# Substitutions in a nanobody designed against a HamA domain-containing protein

The target was the anti-bacteriophage protein A/HamA C-terminal domain-containing protein from a Chloroflexota bacterium.

Target sequence: MARTTIPGAAVERLAHHLFDGTAREPMADELAVWLTRSPRFRAFVEAHRDKIRKKLRGATDAEARRDVRAELGAAHLLLADRRIDLAFEAYGSGKVGPDFTVSFRGERSFNLEVTRSRRAPEALADGGPLLPKLRQLPPSVPNALLVAIEAGGAEEFDVAALTRALRARADARDEEFLASRGFDGTRGFYQRYLRLGAVLVWCESATGGERASLWTNASARTPVPERAARACLLRLRDG

Starting nanobody, numbered sequentially: DVQLQASGGGSVQAGGSLRLSCVASQNLNSIRFMGWYRQVPGSQRERVALIAKDVLLYAGSVEGRFTISRDNAKNSIYLQMNNLKPEDSAVYYCRATTTPGYWGQGTQVTVSS

All structures and binding outcomes described here were computed rather than measured.

## Ser30→Arg

The Ser30→Arg variant was predicted to bind about as strongly as the starting design. Binder Ser30, in CDR1, only grazed target Ala206 and Thr207, and arginine did the same. The added charge found no partner, and the starting design remained the current lead.

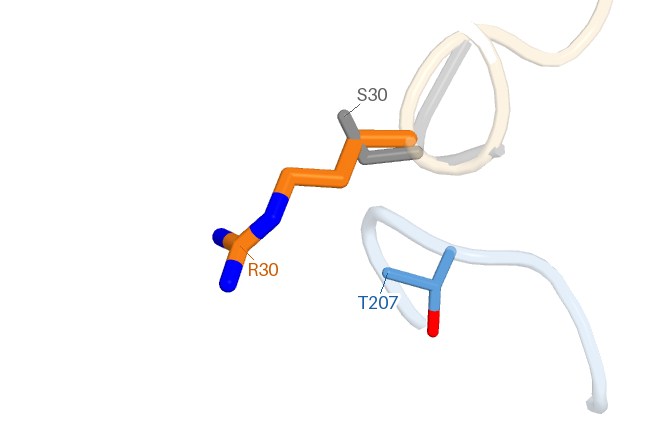
Ser30→Arg beside target Thr207, with the old side chain gray, the new one orange and the target blue. These views use one predicted model apiece and draw its polar contacts as dashes; the description keeps to bonds found in a majority of the models.

## Ser30→Leu/Leu57→Ser

With Ser30→Leu/Leu57→Ser, the modelled complex was far less stable. Binder Leu57, in CDR2, had rested against Ala32 on a target helix, whereas Ser30 was peripheral. The variant could not be placed reliably and was dropped. Trading a hydrophobic contact for a small polar serine was a plausible cause, although neither substitution was tested alone.

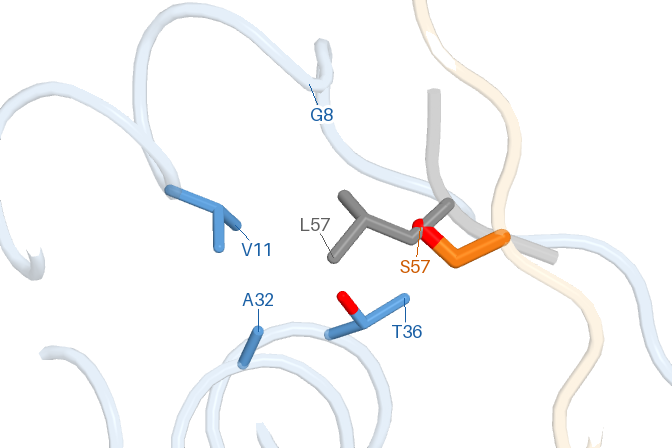
Leu57→Ser with target Gly8, Val11, Ala32 and Thr36.

## Asp54→Ile/Leu56→Ile

Against the current lead, Asp54→Ile/Leu56→Ile lost heavily on predicted affinity. In CDR2, binder Asp54 had formed a salt bridge with target Arg37, while Leu56 lay against target Arg3 and shared a backbone hydrogen bond with target Thr4. No dependable pose emerged. Isoleucine could not replace the negative charge, and its branching may also have disturbed the loop.

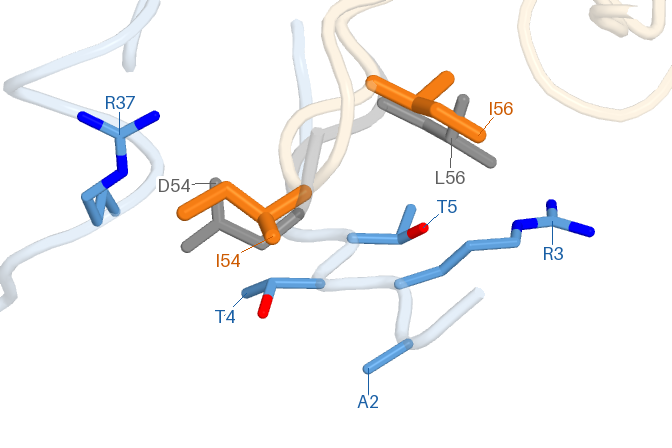
Asp54→Ile/Leu56→Ile laid onto the earlier pose, near target Arg3, Thr4 and Arg37.

## Lys53→Val/Val55→Gln

The Lys53→Val/Val55→Gln variant was expected to bind far less avidly than the current lead. Binder Lys53 had no lasting target contact, but its CDR2 neighbor Val55 had nestled against target Val33, Thr36 and Arg37. The variant's placement was uncertain. A longer, polar glutamine may have fitted that helical patch poorly, though an indirect role for Lys53 remained possible.

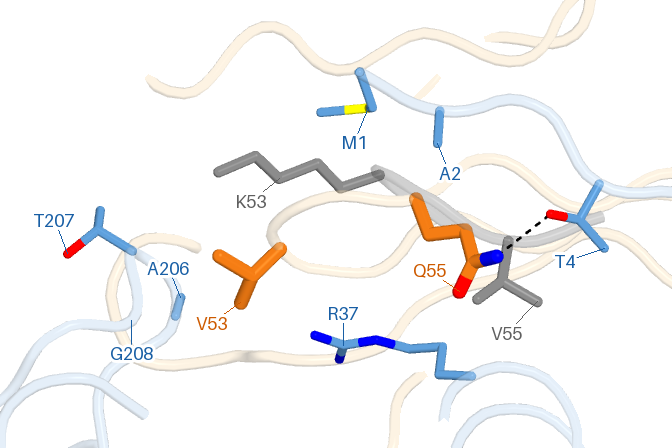
Lys53→Val/Val55→Gln with target residues including Thr4, Arg37 and Thr207.

## Thr99→Arg

The Thr99→Arg variant was predicted to bind more strongly and became the current lead. Binder Thr99, in CDR3, had made no consistent contact, and arginine only brushed target Pro26. Elsewhere, binder Asp54 gained packing against target Arg37, while binder Arg95 lost its contact with target Pro26. These small shifts did not clearly explain the gain.

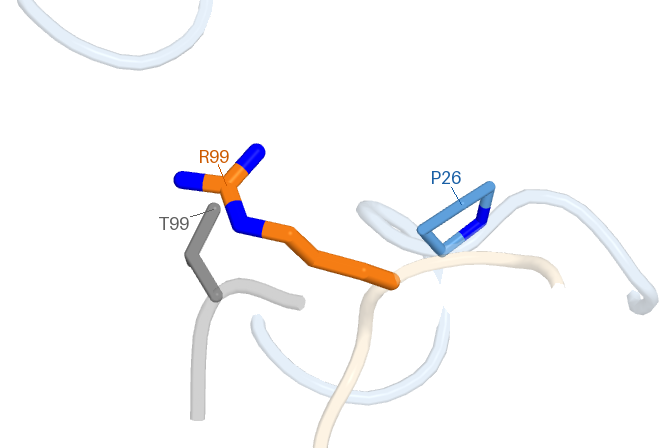
Thr99→Arg near target Pro26, with the old binder laid onto the new pose.

## Arg32→Gly/Leu50→Val

Once the binder acquired Arg32→Gly/Leu50→Val, the computed complex was much less stable. Binder Arg32, in CDR1, had formed salt bridges with target Glu204 and Glu210 and hydrogen bonds to the backbone of target Ser205 and Ala206. Binder Leu50, in CDR2, had leaned on target Asp29. Both side chains shrank and no trustworthy pose remained, so the loss could not be assigned to either.

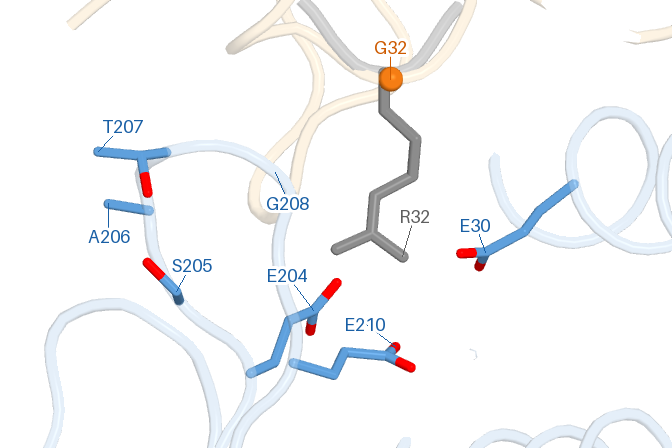
Arg32→Gly with target residues including Glu204, Ser205, Ala206 and Glu210.

## Leu50→Tyr/Ala59→Tyr

On predicted affinity, Leu50→Tyr/Ala59→Tyr fell far behind the current lead. Binder Leu50 had sat against target Asp29, and Ala59, also in CDR2, had lightly touched target Glu12. Two bulky rings may have crowded these helical surfaces, but the variant's pose was too uncertain to show this.

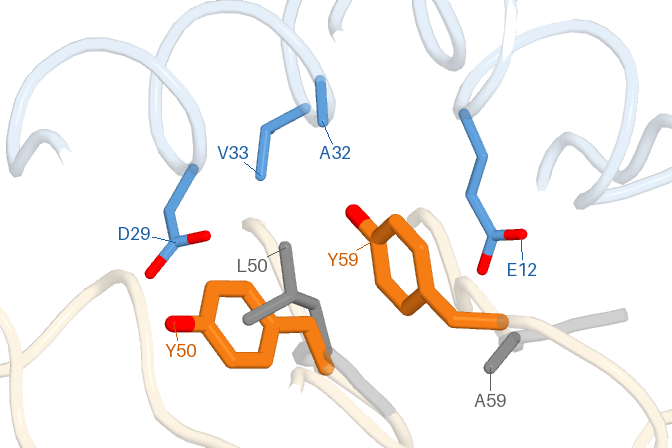
Leu50→Tyr/Ala59→Tyr laid onto the earlier pose, with target Glu12, Asp29, Ala32 and Val33.

## Val55→Pro

The Val55→Pro variant was expected to bind much less avidly than the current lead. It replaced the binder valine that met target Val33, Thr36 and Arg37, and no convincing pose was found. Proline, with its constrained ring and missing amide hydrogen, may have distorted CDR2 as well as spoiling the fit.

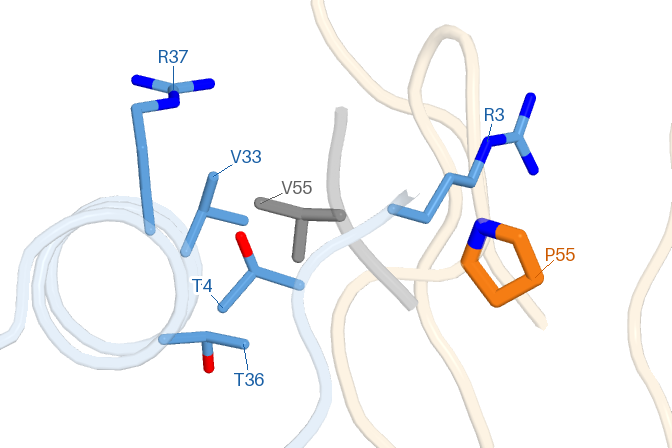
Val55→Pro laid onto the earlier pose, near target Val33, Thr36 and Arg37.

## Arg32→Asn

The Arg32→Asn variant was predicted to bind about as strongly as the current lead, which was kept. Asparagine retained none of binder Arg32's salt bridges or hydrogen bonds. Those contacts apparently had little net value, perhaps because arginine also lay near the like charge of target Arg69. In hindsight, the Arg32→Gly/Leu50→Val loss more likely reflected glycine's flexibility or the shortening of Leu50.

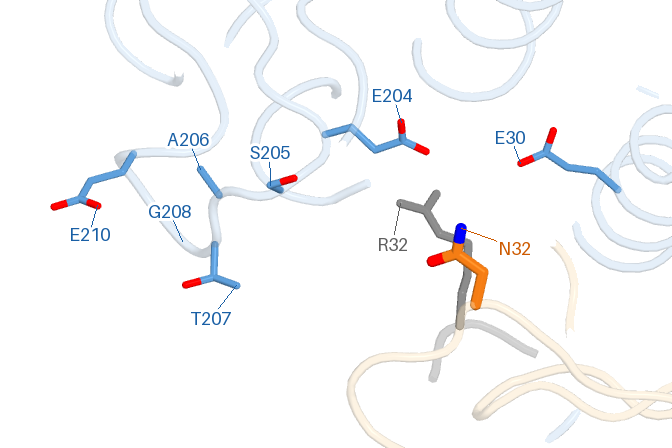
Arg32→Asn with target residues including Glu30, Glu204 and Glu210.

## Phe33→Lys

With Phe33→Lys, the modelled complex was far less stable. The ring of binder Phe33, in CDR1, had covered target Asp29, Glu30 and Val33. Despite the two nearby acids, lysine yielded no reliable pose, suggesting that nonpolar packing mattered more here than complementary charge.

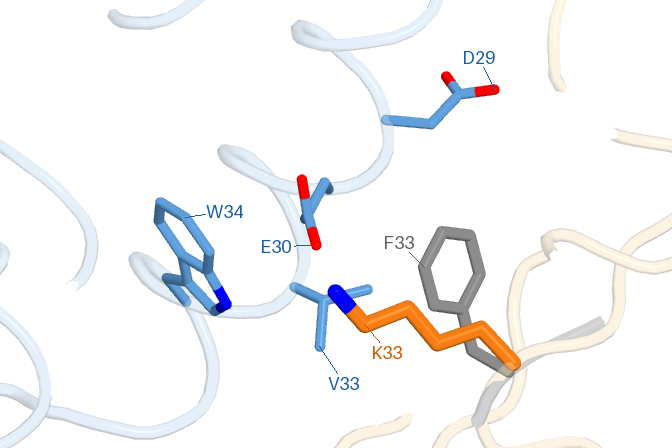
Phe33→Lys laid onto the earlier pose, with target Asp29, Glu30, Val33 and Trp34.

## Phe33→Trp/Asp54→Thr

Against the current lead, Phe33→Trp/Asp54→Thr lost by a wide margin on computed affinity. Tryptophan enlarged the ring facing the target helix, while threonine removed the charge that had paired with target Arg37. The binding geometry was unresolved, and either crowding or the missing salt bridge could have been responsible.

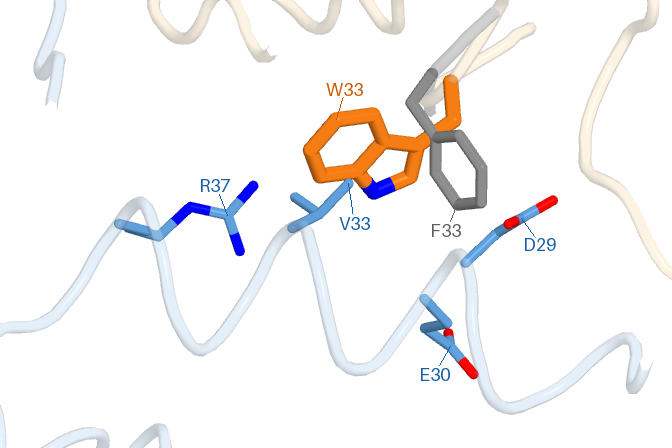
Phe33→Trp laid onto the earlier pose, with target Asp29, Glu30, Val33 and Arg37.

## Phe33→Glu

The Phe33→Glu variant was expected to bind far less avidly than the current lead. Glutamate still touched target Val33, but gave up the ring's other packing and brought a negative charge close to target Glu30. Binder Pro100 also lost contact with target Pro26. Since both charges fared badly at binder position 33, lost hydrophobic surface was the likely common cause, with repulsion an added burden here.

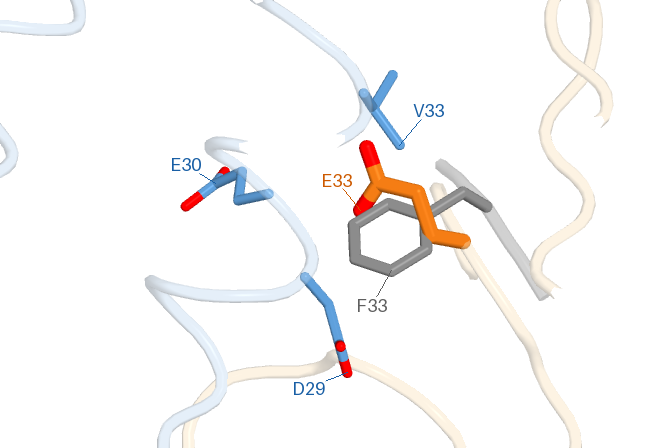
Phe33→Glu with target Asp29, Glu30 and Val33.

## Pro100→Asp

The Pro100→Asp variant was predicted to bind more strongly and became the current lead, retaining Arg99. Binder Pro100, in CDR3, had rested on target Pro26, whereas aspartate formed a salt bridge with target Arg66. Binder Arg99 gained a bridge to target Glu150, binder Arg95 regained contact with target Pro26, and binder Arg32 exchanged target Glu210 for Glu30. Better charge pairing around CDR3 plausibly explained the improvement.

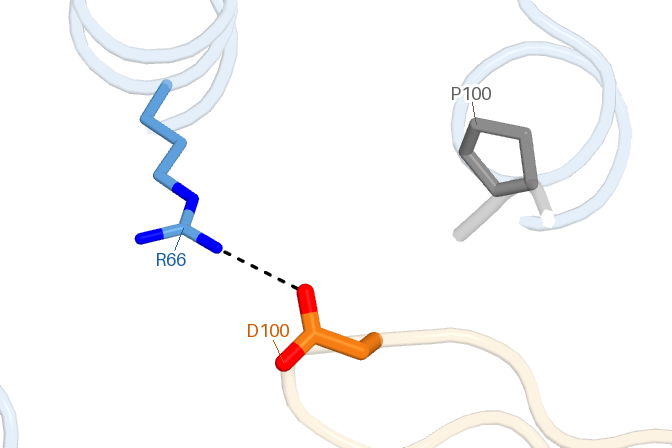
Pro100→Asp beside target Arg66, with the old binder laid onto the new pose.

## Phe33→Val/Leu56→Glu

After the binder acquired Phe33→Val/Leu56→Glu, the computed complex was more stable, and both substitutions joined the current lead. Valine preserved the ring's contacts with target Asp29, Glu30 and Val33. Binder Glu56 lay along target Arg3 as leucine had, and added a salt bridge to it.

Binder Ala52 also reached target Val33, and framework Tyr37 gained a hydrogen bond to the backbone of target Ala23, although binder Arg95 again left target Pro26. The new charge pair, a closer fit around the smaller valine, or both may have helped.

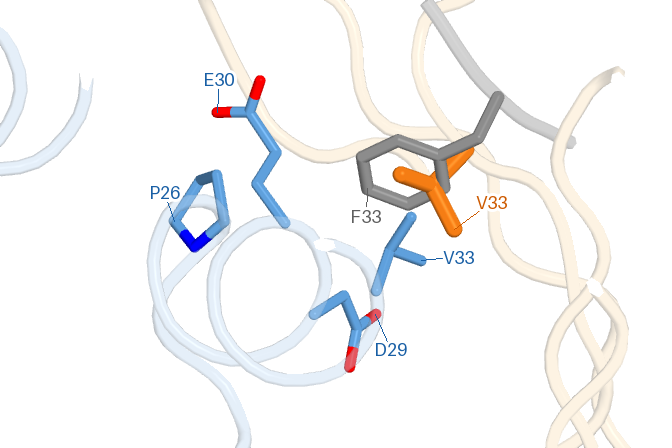
Binder Phe33→Val with target Pro26, Asp29, Glu30 and Val33.

## Leu57→Phe

Against the current lead, Leu57→Phe roughly tied on predicted affinity and was not adopted. Binder Leu57 by now contacted target Ile6, Val11 and Ala32, while phenylalanine met target Gly8, Val11 and Glu12. The larger hydrophobic group seemed to trade one patch for another of similar value.

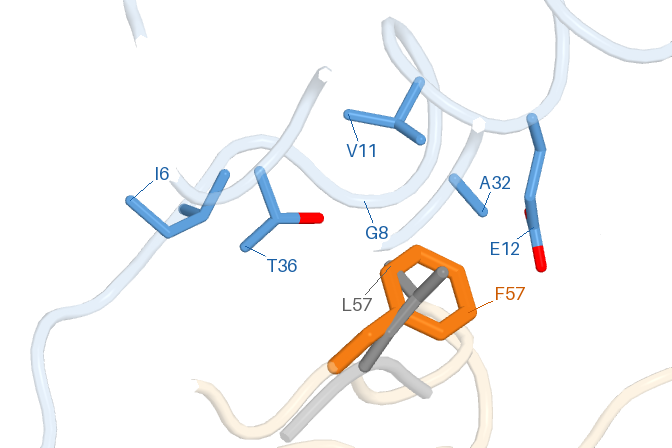
Leu57→Phe among target Ile6, Gly8, Val11, Glu12, Ala32 and Thr36.

## Asn29→Leu/Leu57→Phe

The Asn29→Leu/Leu57→Phe variant was expected to bind about as well as the current lead, which stayed unchanged. Binder position 29, in CDR1, made no persistent contact with either side chain. Phenylalanine repeated its exchange of partners, and binder Tyr37 lost its hydrogen bond to target Ala23 without evident net cost.

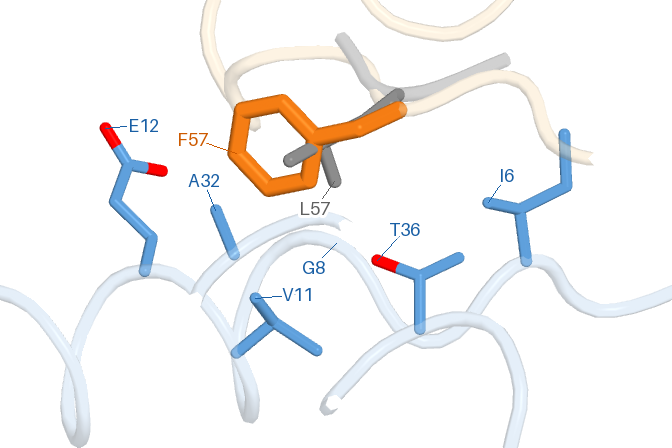
Leu57→Phe in the double variant, with target residues including Gly8, Val11 and Glu12.

## The final design and what the target favored

The best design carried Phe33→Val/Leu56→Glu/Thr99→Arg/Pro100→Asp. It was predicted to bind far better than the starting nanobody, and its interface was modelled with confidence.

Final sequence: DVQLQASGGGSVQAGGSLRLSCVASQNLNSIRVMGWYRQVPGSQRERVALIAKDVELYAGSVEGRFTISRDNAKNSIYLQMNNLKPEDSAVYYCRATTRDGYWGQGTQVTVSS

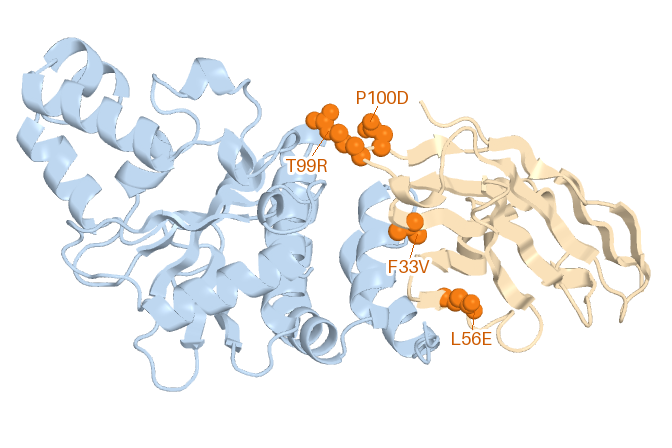
The final complex, with the target pale blue, the binder pale orange and the side chains that differ from the start as orange spheres.

The predictions favored nonpolar side chains against the target helix spanning Asp29 to Arg37: valine or phenylalanine at binder position 33, leucine at 50 and valine at 55. Binder position 57 accepted leucine or phenylalanine. Target Asp29 was also held by a hydrogen bond from binder Tyr37 and salt bridges from binder Arg47 and Arg95, none of which was varied.

Around this center, the predictions favored complementary charges. Binder Asp54, Glu56 and Asp100 paired with target Arg37, Arg3 and Arg66, respectively, and binder Arg99 paired with target Glu63 and Glu150. Binder positions 29, 30 and 32 tolerated some change without benefit.

The clearest things to avoid were a charge at binder position 33 and proline at 55. Resizing Leu50, removing the acid at 54, and placing glutamine at 55 or serine at 57 also accompanied large predicted losses, though only in paired substitutions.